The target is a bacterial CRM domain-containing protein.

Target sequence: MNAKKRSKLSSLSHHLDPLVFIGRGGVNDGVINSIEKNIEKYELIKVKFNDHKENKKELSKKISETLDCEVVKIIGHTLILYKENSDSEKRSIKV

Starting antibody Fv, numbered sequentially along its heavy (H:) and light (L:) chains: VH: QVQLQQSGPDVVRPGVSVKISCKGSGYNFEDSFMHWVKQSHAKSLEWIGVIFIAFDQIKYNQKFKGKAAITVDKSSSTAYLELARLTSEDSAIYYCASKDYLLGDYYWGQGTSVTVSS VL: DIVLTQSPATLSVTPGDSVSLSCRASQTVYNELHWYQQKSHESPRLLIKYATESVSGIPSRFSGSGSGTDFTLSINSVETEDFGMYFCQQIDDLPRTFGAGTKLELK

In silico complex, binder last:
Amino acid sequence: MNAKKRSKLSSLSHHLDPLVFIGRGGVNDGVINSIEKNIEKYELIKVKFNDHKENKKELSKKISETLDCEVVKIIGHTLILYKENSDSEKRSIKV
Amino acid sequence: QVQLQQSGPDVVRPGVSVKISCKGSGYNFEDSFMHWVKQSHAKSLEWIGVIFIAFDQIKYNQKFKGKAAITVDKSSSTAYLELARLTSEDSAIYYCASKDYLLGDYYWGQGTSVTVSS
Amino acid sequence: DIVLTQSPATLSVTPGDSVSLSCRASQTVYNELHWYQQKSHESPRLLIKYATESVSGIPSRFSGSGSGTDFTLSINSVETEDFGMYFCQQIDDLPRTFGAGTKLELK
Repeated sequence: MNAKKRSKLSSLSHHLDPLVFIGRGGVNDGVINSIEKNIEKYELIKVKFNDHKENKKELSKKISETLDCEVVKIIGHTLILYKENSDSEKRSIKV
Repeated sequence: QVQLQQSGPDVVRPGVSVKISCKGSGYNFEDSFMHWVKQSHAKSLEWIGVIFIAFDQIKYNQKFKGKAAITVDKSSSTAYLELARLTSEDSAIYYCASKDYLLGDYYWGQGTSVTVSS
Repeated sequence: DIVLTQSPATLSVTPGDSVSLSCRASQTVYNELHWYQQKSHESPRLLIKYATESVSGIPSRFSGSGSGTDFTLSINSVETEDFGMYFCQQIDDLPRTFGAGTKLELK
């Protein structure tokens, strides 16, 4: 992902509300399933760390690798994920 | 135009349940967040919880777990807040508030007064 | 829970005065703070989003500043329709929380 695309996605993510929250259970199957269905529909999603804040970089990498999605940024307790929908007619994000 | 129409006021006895409705119109109800907020006095606002409607993803303020239940009927574009085992401390105005996922503004319902009297 | 402390509790002013309302968070909420107005017998109305951003349909005399833990709502030249309650809300962490409010009233 080039710097221009990353900058555009970061800007678009500013006003998103979190769709997924990571609590004491960490990145379990429920969290992964929730991210997967939300990112397929919305392509650009915000995930919030309510727990495991010290491990957020490691957990973000795990999510990215498991779901084959891009980490746009990590800031504060927030993770921004992007995955372009393979079906061009379902794409909601124009970059 | 966006409207959130809430059900009318309730006066109920302690120990029973009440179910408040919030009907949304004029926007994409399914791709939205629905929040519930309690106002005990003109000053005291408490966030109860939120549902992201598309996938029925609910988060509660832990303070209201066991007290409040959030549900949605997508076919009627209506969200519900059920309050169980009512006490005088549950007497308040309850608001729904909605925000579209991407770039929508917050819209608030008119509020529903619940009065618990013995 | 993140505590939001609003001050003053009551602010008595004459129309035309300029005022500032304070909201202080118990920990950083970055810019994840909203301001609401609530007039008597009405639902809350969003005035300022994300600490500083204007909202469509809100008069330009309302502005927000601050980040982190210290936030200010400014009203330039208060008008009679501005009297009522003002609340801040943080949306950084769950549960979302509100301040106790500042009452803006006629002197």

However plausible they look, all structures and binding effects described here are computed predictions, not measurements.

The first trial, H:Lys99→Arg, is predicted to be strongly deleterious. In the template, initially the starting design, this CDR-H3 lysine forms a salt bridge with target Asp17 and a hydrogen bond to the backbone of target His15. Arginine keeps the charge, but the complex can no longer be modelled reliably, perhaps because its broader tip does not fit.

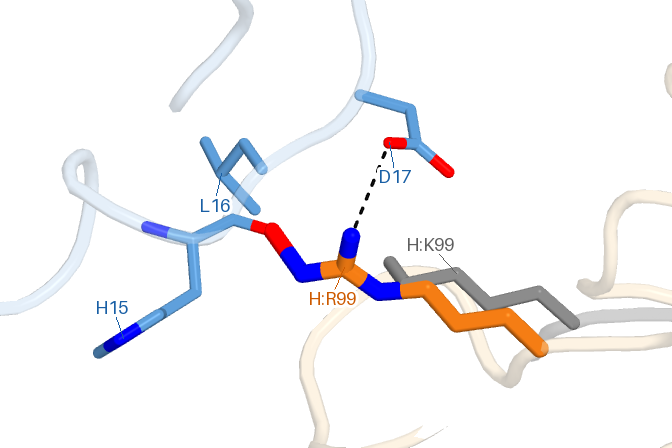
H:Lys99→Arg near target His15, Leu16 and Asp17, with the old side chain gray, the new one orange and target residues blue. In every panel, a dashed line is a polar contact in that particular model; the text counts only contacts that most of the models share.

H:Leu102→Phe is expected to enhance affinity. The CDR-H3 leucine only grazes target His15 and Leu16, whereas phenylalanine packs against target Leu16 and Ile93. H:Ala54 also gains contact with target Lys41, although H:Lys99 loses its salt bridge. The larger ring probably covers hydrophobic surface that leucine leaves exposed. This design becomes the template.

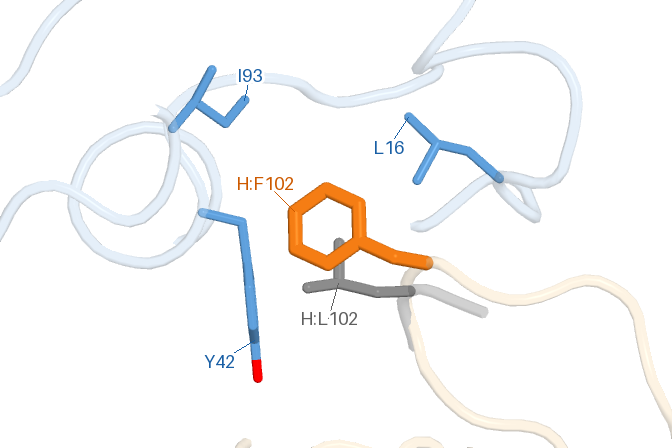
H:Leu102→Phe beside target Leu16, Tyr42 and Ile93.

Next door, H:Leu103→Gly is predicted to be neutral. Both residues merely brush target His15, so the side chain seems to contribute little. The template is unchanged.

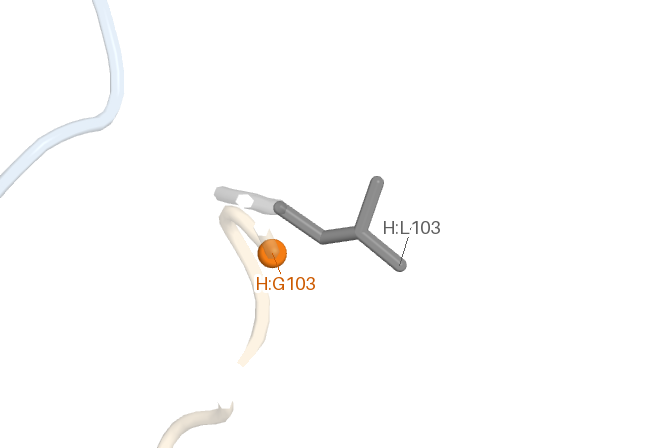
H:Leu103→Gly, with no target residue near enough to draw.

With H:Phe102→Asn + H:Leu103→Asn + L:Asp92→Glu, the antibody is much less likely to bind, by the model. No dependable complex emerges. Asparagine is a poor substitute for a ring lying against target Leu16 and Ile93, and glutamate lengthens a CDR-L3 side chain already paired with target Lys48. Either could be responsible, and the trio is discarded.

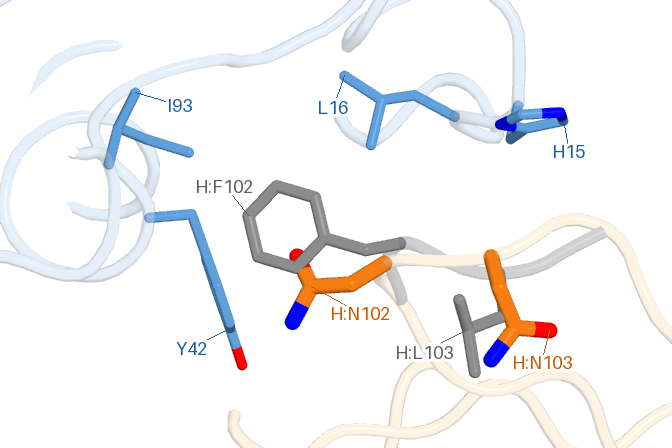
H:Phe102→Asn and H:Leu103→Asn near target His15, Leu16, Tyr42 and Ile93.

H:Phe33→Trp, in CDR-H1, is expected to reduce affinity sharply. Tryptophan keeps the packing on target Asp17 and Leu19 and adds Leu16, and the H:Lys99 salt bridge returns. However, H:Phe102 loses target Leu16 and Ile93, and H:Ala54 loses target Lys41. The bulkier ring appears to gain its contact at other residues' expense, so phenylalanine stays.

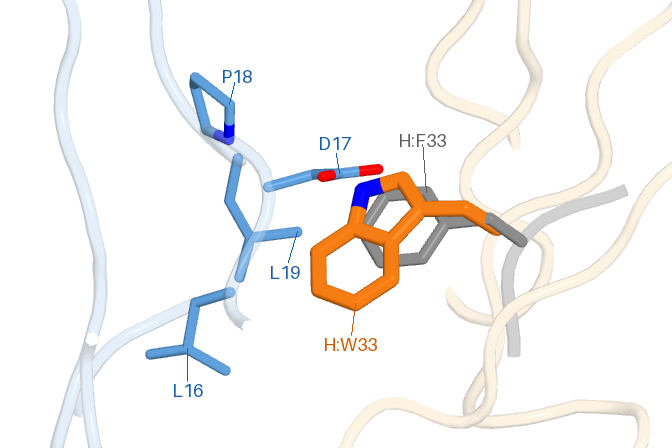
H:Phe33→Trp against target Leu16, Asp17, Pro18 and Leu19.

The charge reversal L:Glu32→Lys is predicted to be beneficial. This CDR-L1 glutamate hardly reaches target Lys46, and the lysine puts a like charge near it, which would normally be unfavorable. L:Asp93 does gain a salt bridge with target Lys48, so the benefit may be indirect; the contacts at position 32 do not explain it. The substitution joins the template.

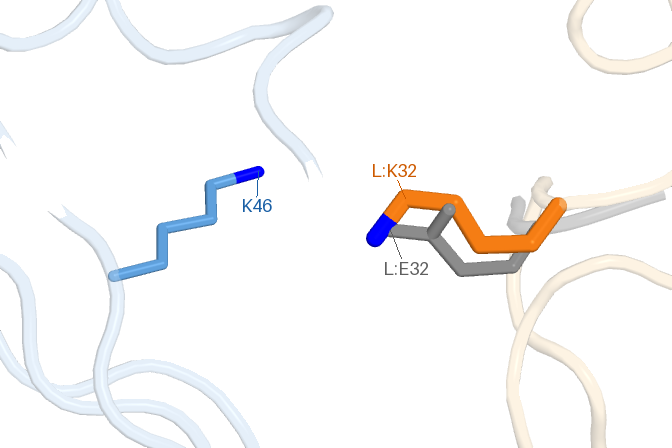
L:Glu32→Lys near target Lys46.

H:Asp31→Phe + H:Phe55→Tyr + L:Asn31→His is predicted to be highly deleterious. The model finds no convincing binding mode. In the template, H:Asp31 pairs with target Lys41 and hydrogen-bonds to target Tyr42, and phenylalanine can do neither. H:Phe55 lies against target Lys37, Asn38, Lys41 and Tyr42, where an added hydroxyl might not fit, while L:Asn31 only skims target His14. Their effects cannot be separated, and none is kept.

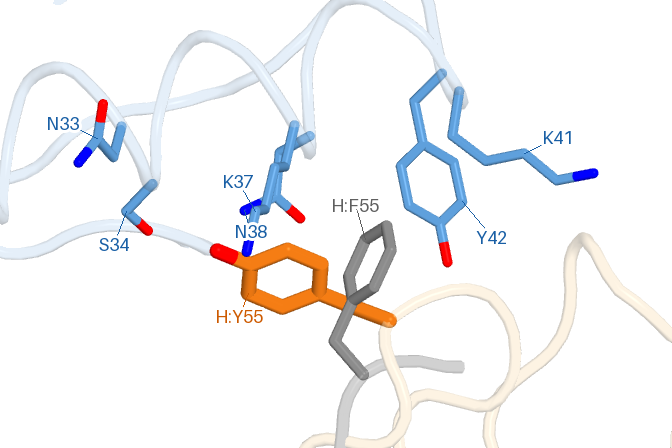
H:Phe55→Tyr beside target Lys37, Asn38, Lys41 and Tyr42.

A large drop in affinity is expected from H:Ala54→Ser + H:Tyr101→Phe + L:Asp93→Tyr. Serine trades packing on target Lys41 for a hydrogen bond to it. Phenylalanine still rests on target Leu16, Leu19 and Tyr42 but lacks the hydroxyl that bonds to the backbone of target Leu44, and L:Tyr93 gives up the salt bridge with target Lys48. These polar losses plausibly outweigh the gains, which include a restored H:Lys99 salt bridge. The template stands.

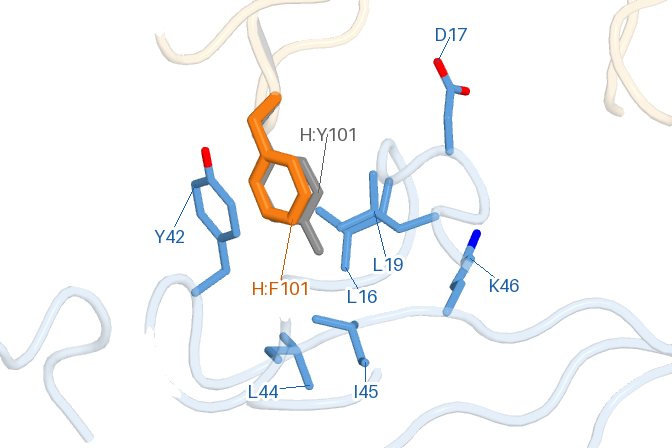
H:Tyr101→Phe among target Leu16, Leu19, Tyr42 and Leu44.

H:Asp31→Glu + H:Phe102→Tyr + L:Tyr50→His makes binding far less likely, by the model. The changes look conservative, yet they leave no trustworthy structure. Each alters a working contact: H:Asp31 with target Lys41 and Tyr42, H:Phe102 with target Leu16, Ser92 and Ile93, and L:Tyr50 with target His15. The culprit is unclear, and the set is dropped.

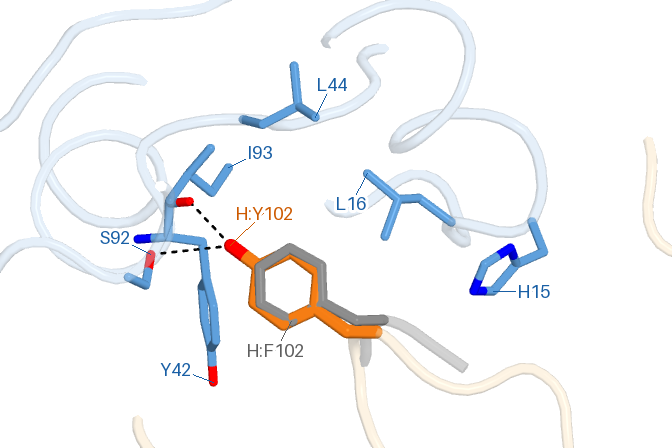
H:Phe102→Tyr near target Leu16, Tyr42, Ser92 and Ile93.

H:Leu103→Gly + H:Tyr106→Ile + L:Ile91→Thr is expected to enhance affinity. H:Tyr106, hydrogen-bonded to target Asp17 in the starting design, by now scarcely meets it. Neither H:Ile106 nor L:Thr91 contacts the target consistently, and H:Gly103 still only brushes target His15. H:Lys99, however, recovers its salt bridge with target Asp17. Smaller side chains may let the loops settle better, though no single substitution can be credited. All three enter the template.

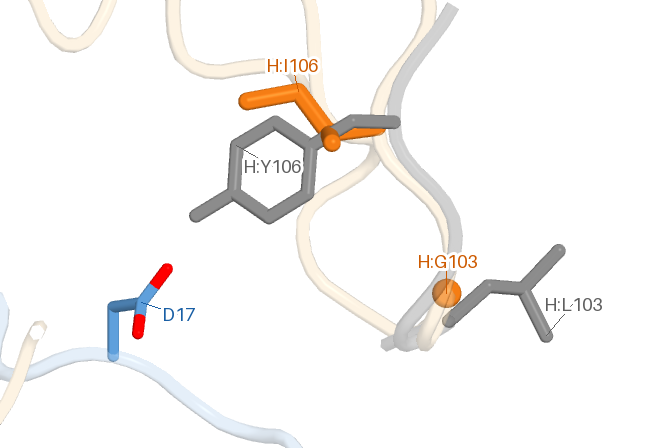
H:Leu103→Gly and H:Tyr106→Ile, shown with target Asp17.

The model rates H:Phe102→Tyr + H:Ile106→Leu + L:Asn31→Lys as neutral. Tyrosine keeps the packing on target Tyr42 and Ser92 and adds a hydrogen bond to Ser92, but loses target Leu16 and Ile93, apparently an even exchange. The other two positions make no lasting contact before or after. The template is retained.

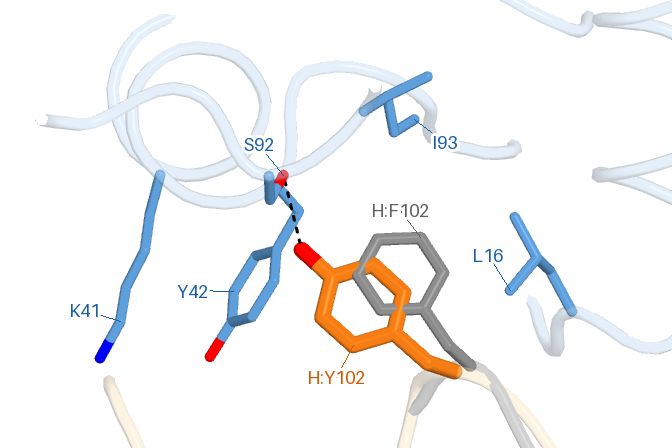
H:Phe102→Tyr amid target Leu16, Tyr42, Ser92 and Ile93.

In CDR-L2, L:Tyr50→Lys is predicted to be deleterious. Tyrosine packs against target His15 and hydrogen-bonds to its backbone. Lysine shifts both interactions to target His14 and brings a positive charge close to target Lys46. Lost ring packing and charge repulsion probably outweigh the new contacts between L:Glu53 and target His14, so tyrosine remains.

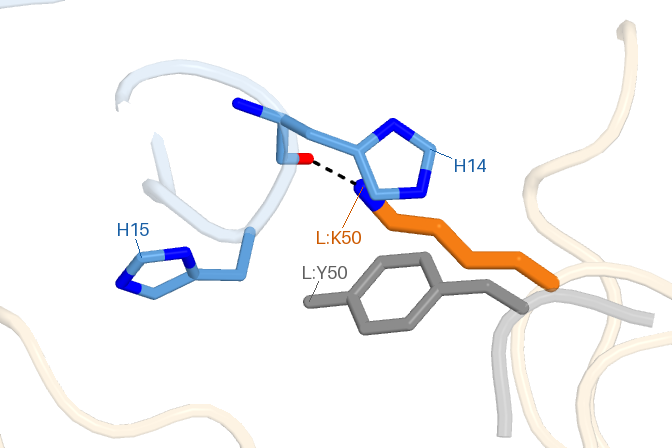
L:Tyr50→Lys beside target His14 and His15.

H:Phe55→Met + H:Tyr101→Gln + L:Glu53→Asp is expected to reduce affinity greatly. No reliable complex is obtained. The set removes one ring from target Lys37, Asn38 and Lys41 and another from target Leu16, Leu19 and Tyr42, and it shortens the acid that hydrogen-bonds to target His15. Flexible side chains may cover these surfaces poorly, but blame cannot be apportioned. Nothing is carried forward.

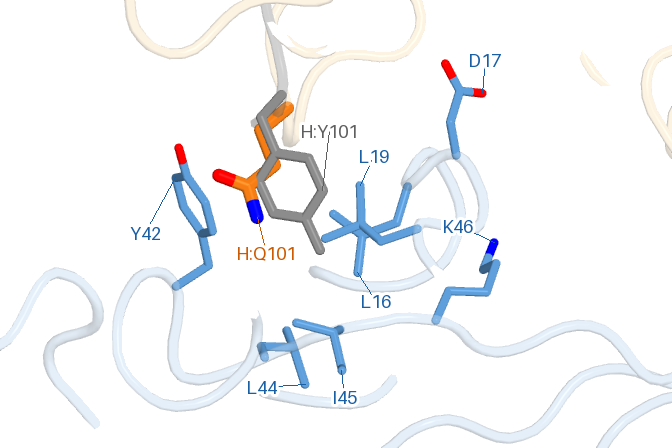
H:Tyr101→Gln among target Leu16, Leu19, Tyr42 and Leu44.

With H:Phe52→Leu, binding is less likely, by the model. Leucine touches target Leu19 and Tyr42 just as the CDR-H2 phenylalanine does, but H:Phe102 loses its contact with Tyr42. The larger, flatter ring presumably fills this space better and helps hold the surrounding aromatic cluster together. The template keeps it.

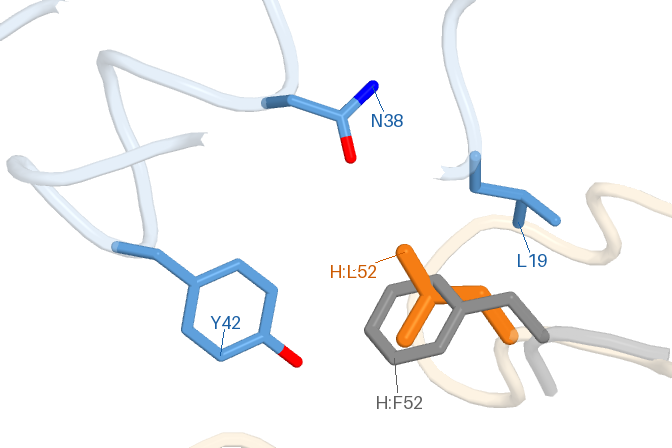
H:Phe52→Leu near target Leu19, Asn38 and Tyr42.

H:Ile106→Val + L:Asn31→Asp + L:Arg96→Tyr is expected to leave affinity about the same. Position 96 loses its salt bridge with target Asp17, while L:Asp31 gains a hydrogen bond to target His14 and L:Tyr50 adds packing there. Valine, like isoleucine, makes no steady contact. The gains may offset the loss, and the template does not change.

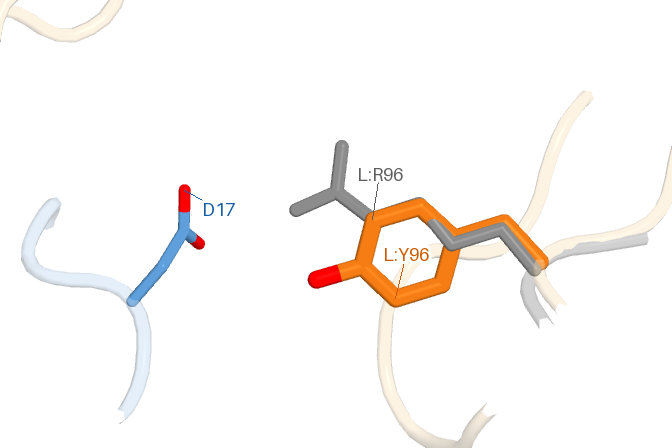
L:Arg96→Tyr near target Asp17.

On its own, H:Tyr101→Phe is predicted to be deleterious. The ring still packs on target Leu16, Leu19 and Tyr42, but the hydrogen bond to the backbone of target Leu44 disappears, as does H:Phe102's contact with target Tyr42. Because only the hydroxyl is removed, this trial suggests that it helps anchor CDR-H3. Tyrosine is retained.

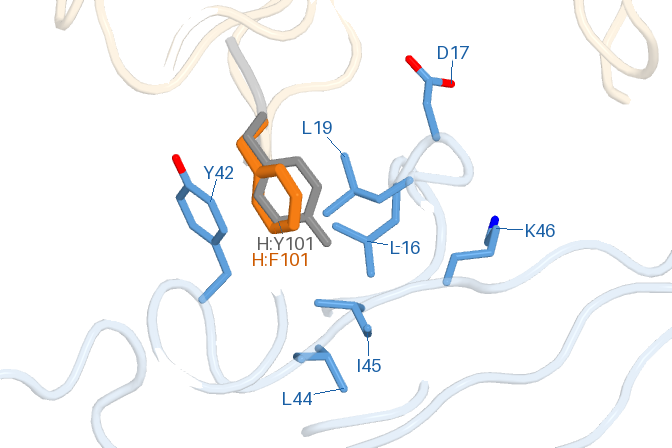
H:Tyr101→Phe beside target Leu16, Leu19, Tyr42 and Leu44.

The best design overall is therefore the standing template, carrying H:Leu102→Phe + H:Leu103→Gly + H:Tyr106→Ile + L:Glu32→Lys + L:Ile91→Thr. It is predicted to bind far better than the starting antibody, with a confidently modelled interface.

Final sequence: VH: QVQLQQSGPDVVRPGVSVKISCKGSGYNFEDSFMHWVKQSHAKSLEWIGVIFIAFDQIKYNQKFKGKAAITVDKSSSTAYLELARLTSEDSAIYYCASKDYFGGDIYWGQGTSVTVSS VL: DIVLTQSPATLSVTPGDSVSLSCRASQTVYNKLHWYQQKSHESPRLLIKYATESVSGIPSRFSGSGSGTDFTLSINSVETEDFGMYFCQQTDDLPRTFGAGTKLELK

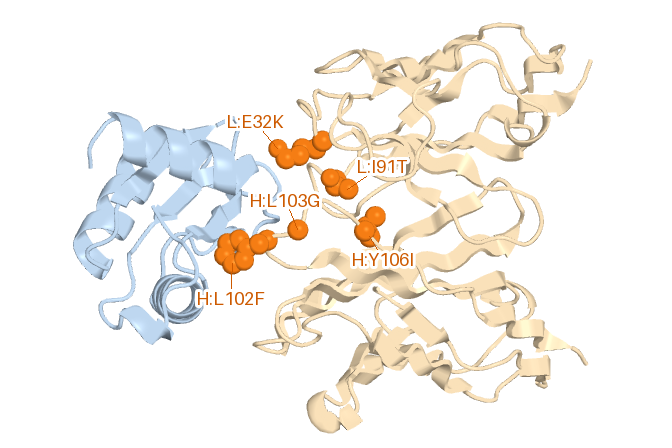
The final complex, with the target pale blue, the binder pale orange and side chains that differ from the start as orange spheres.

Against this target, the predictions favor well-fitted aromatic rings over the patch formed by Leu16, Leu19, Tyr42 and Ile93: phenylalanine at H:33 and H:52, phenylalanine or perhaps tyrosine at H:102, and tyrosine at H:101, whose hydroxyl reaches the target backbone. They also favor lysine at H:99 for target Asp17 and tyrosine at L:50 for target His15. H:Asp31 and L:Asp92 pair with target Lys41 and Lys48, and H:Phe55 lies along the helix bearing Lys41; these seem worth keeping, though they are changed only in combinations.

The room for improvement lies at positions that start with little contact, including L:32, where lysine is preferred to glutamate, and in the smaller side chains adopted together at H:103, H:106 and L:91. The predictions disfavor extra bulk at H:33 or H:99, a smaller side chain at H:52, lysine at L:50, loss of the H:101 hydroxyl, and changing several established contacts at once.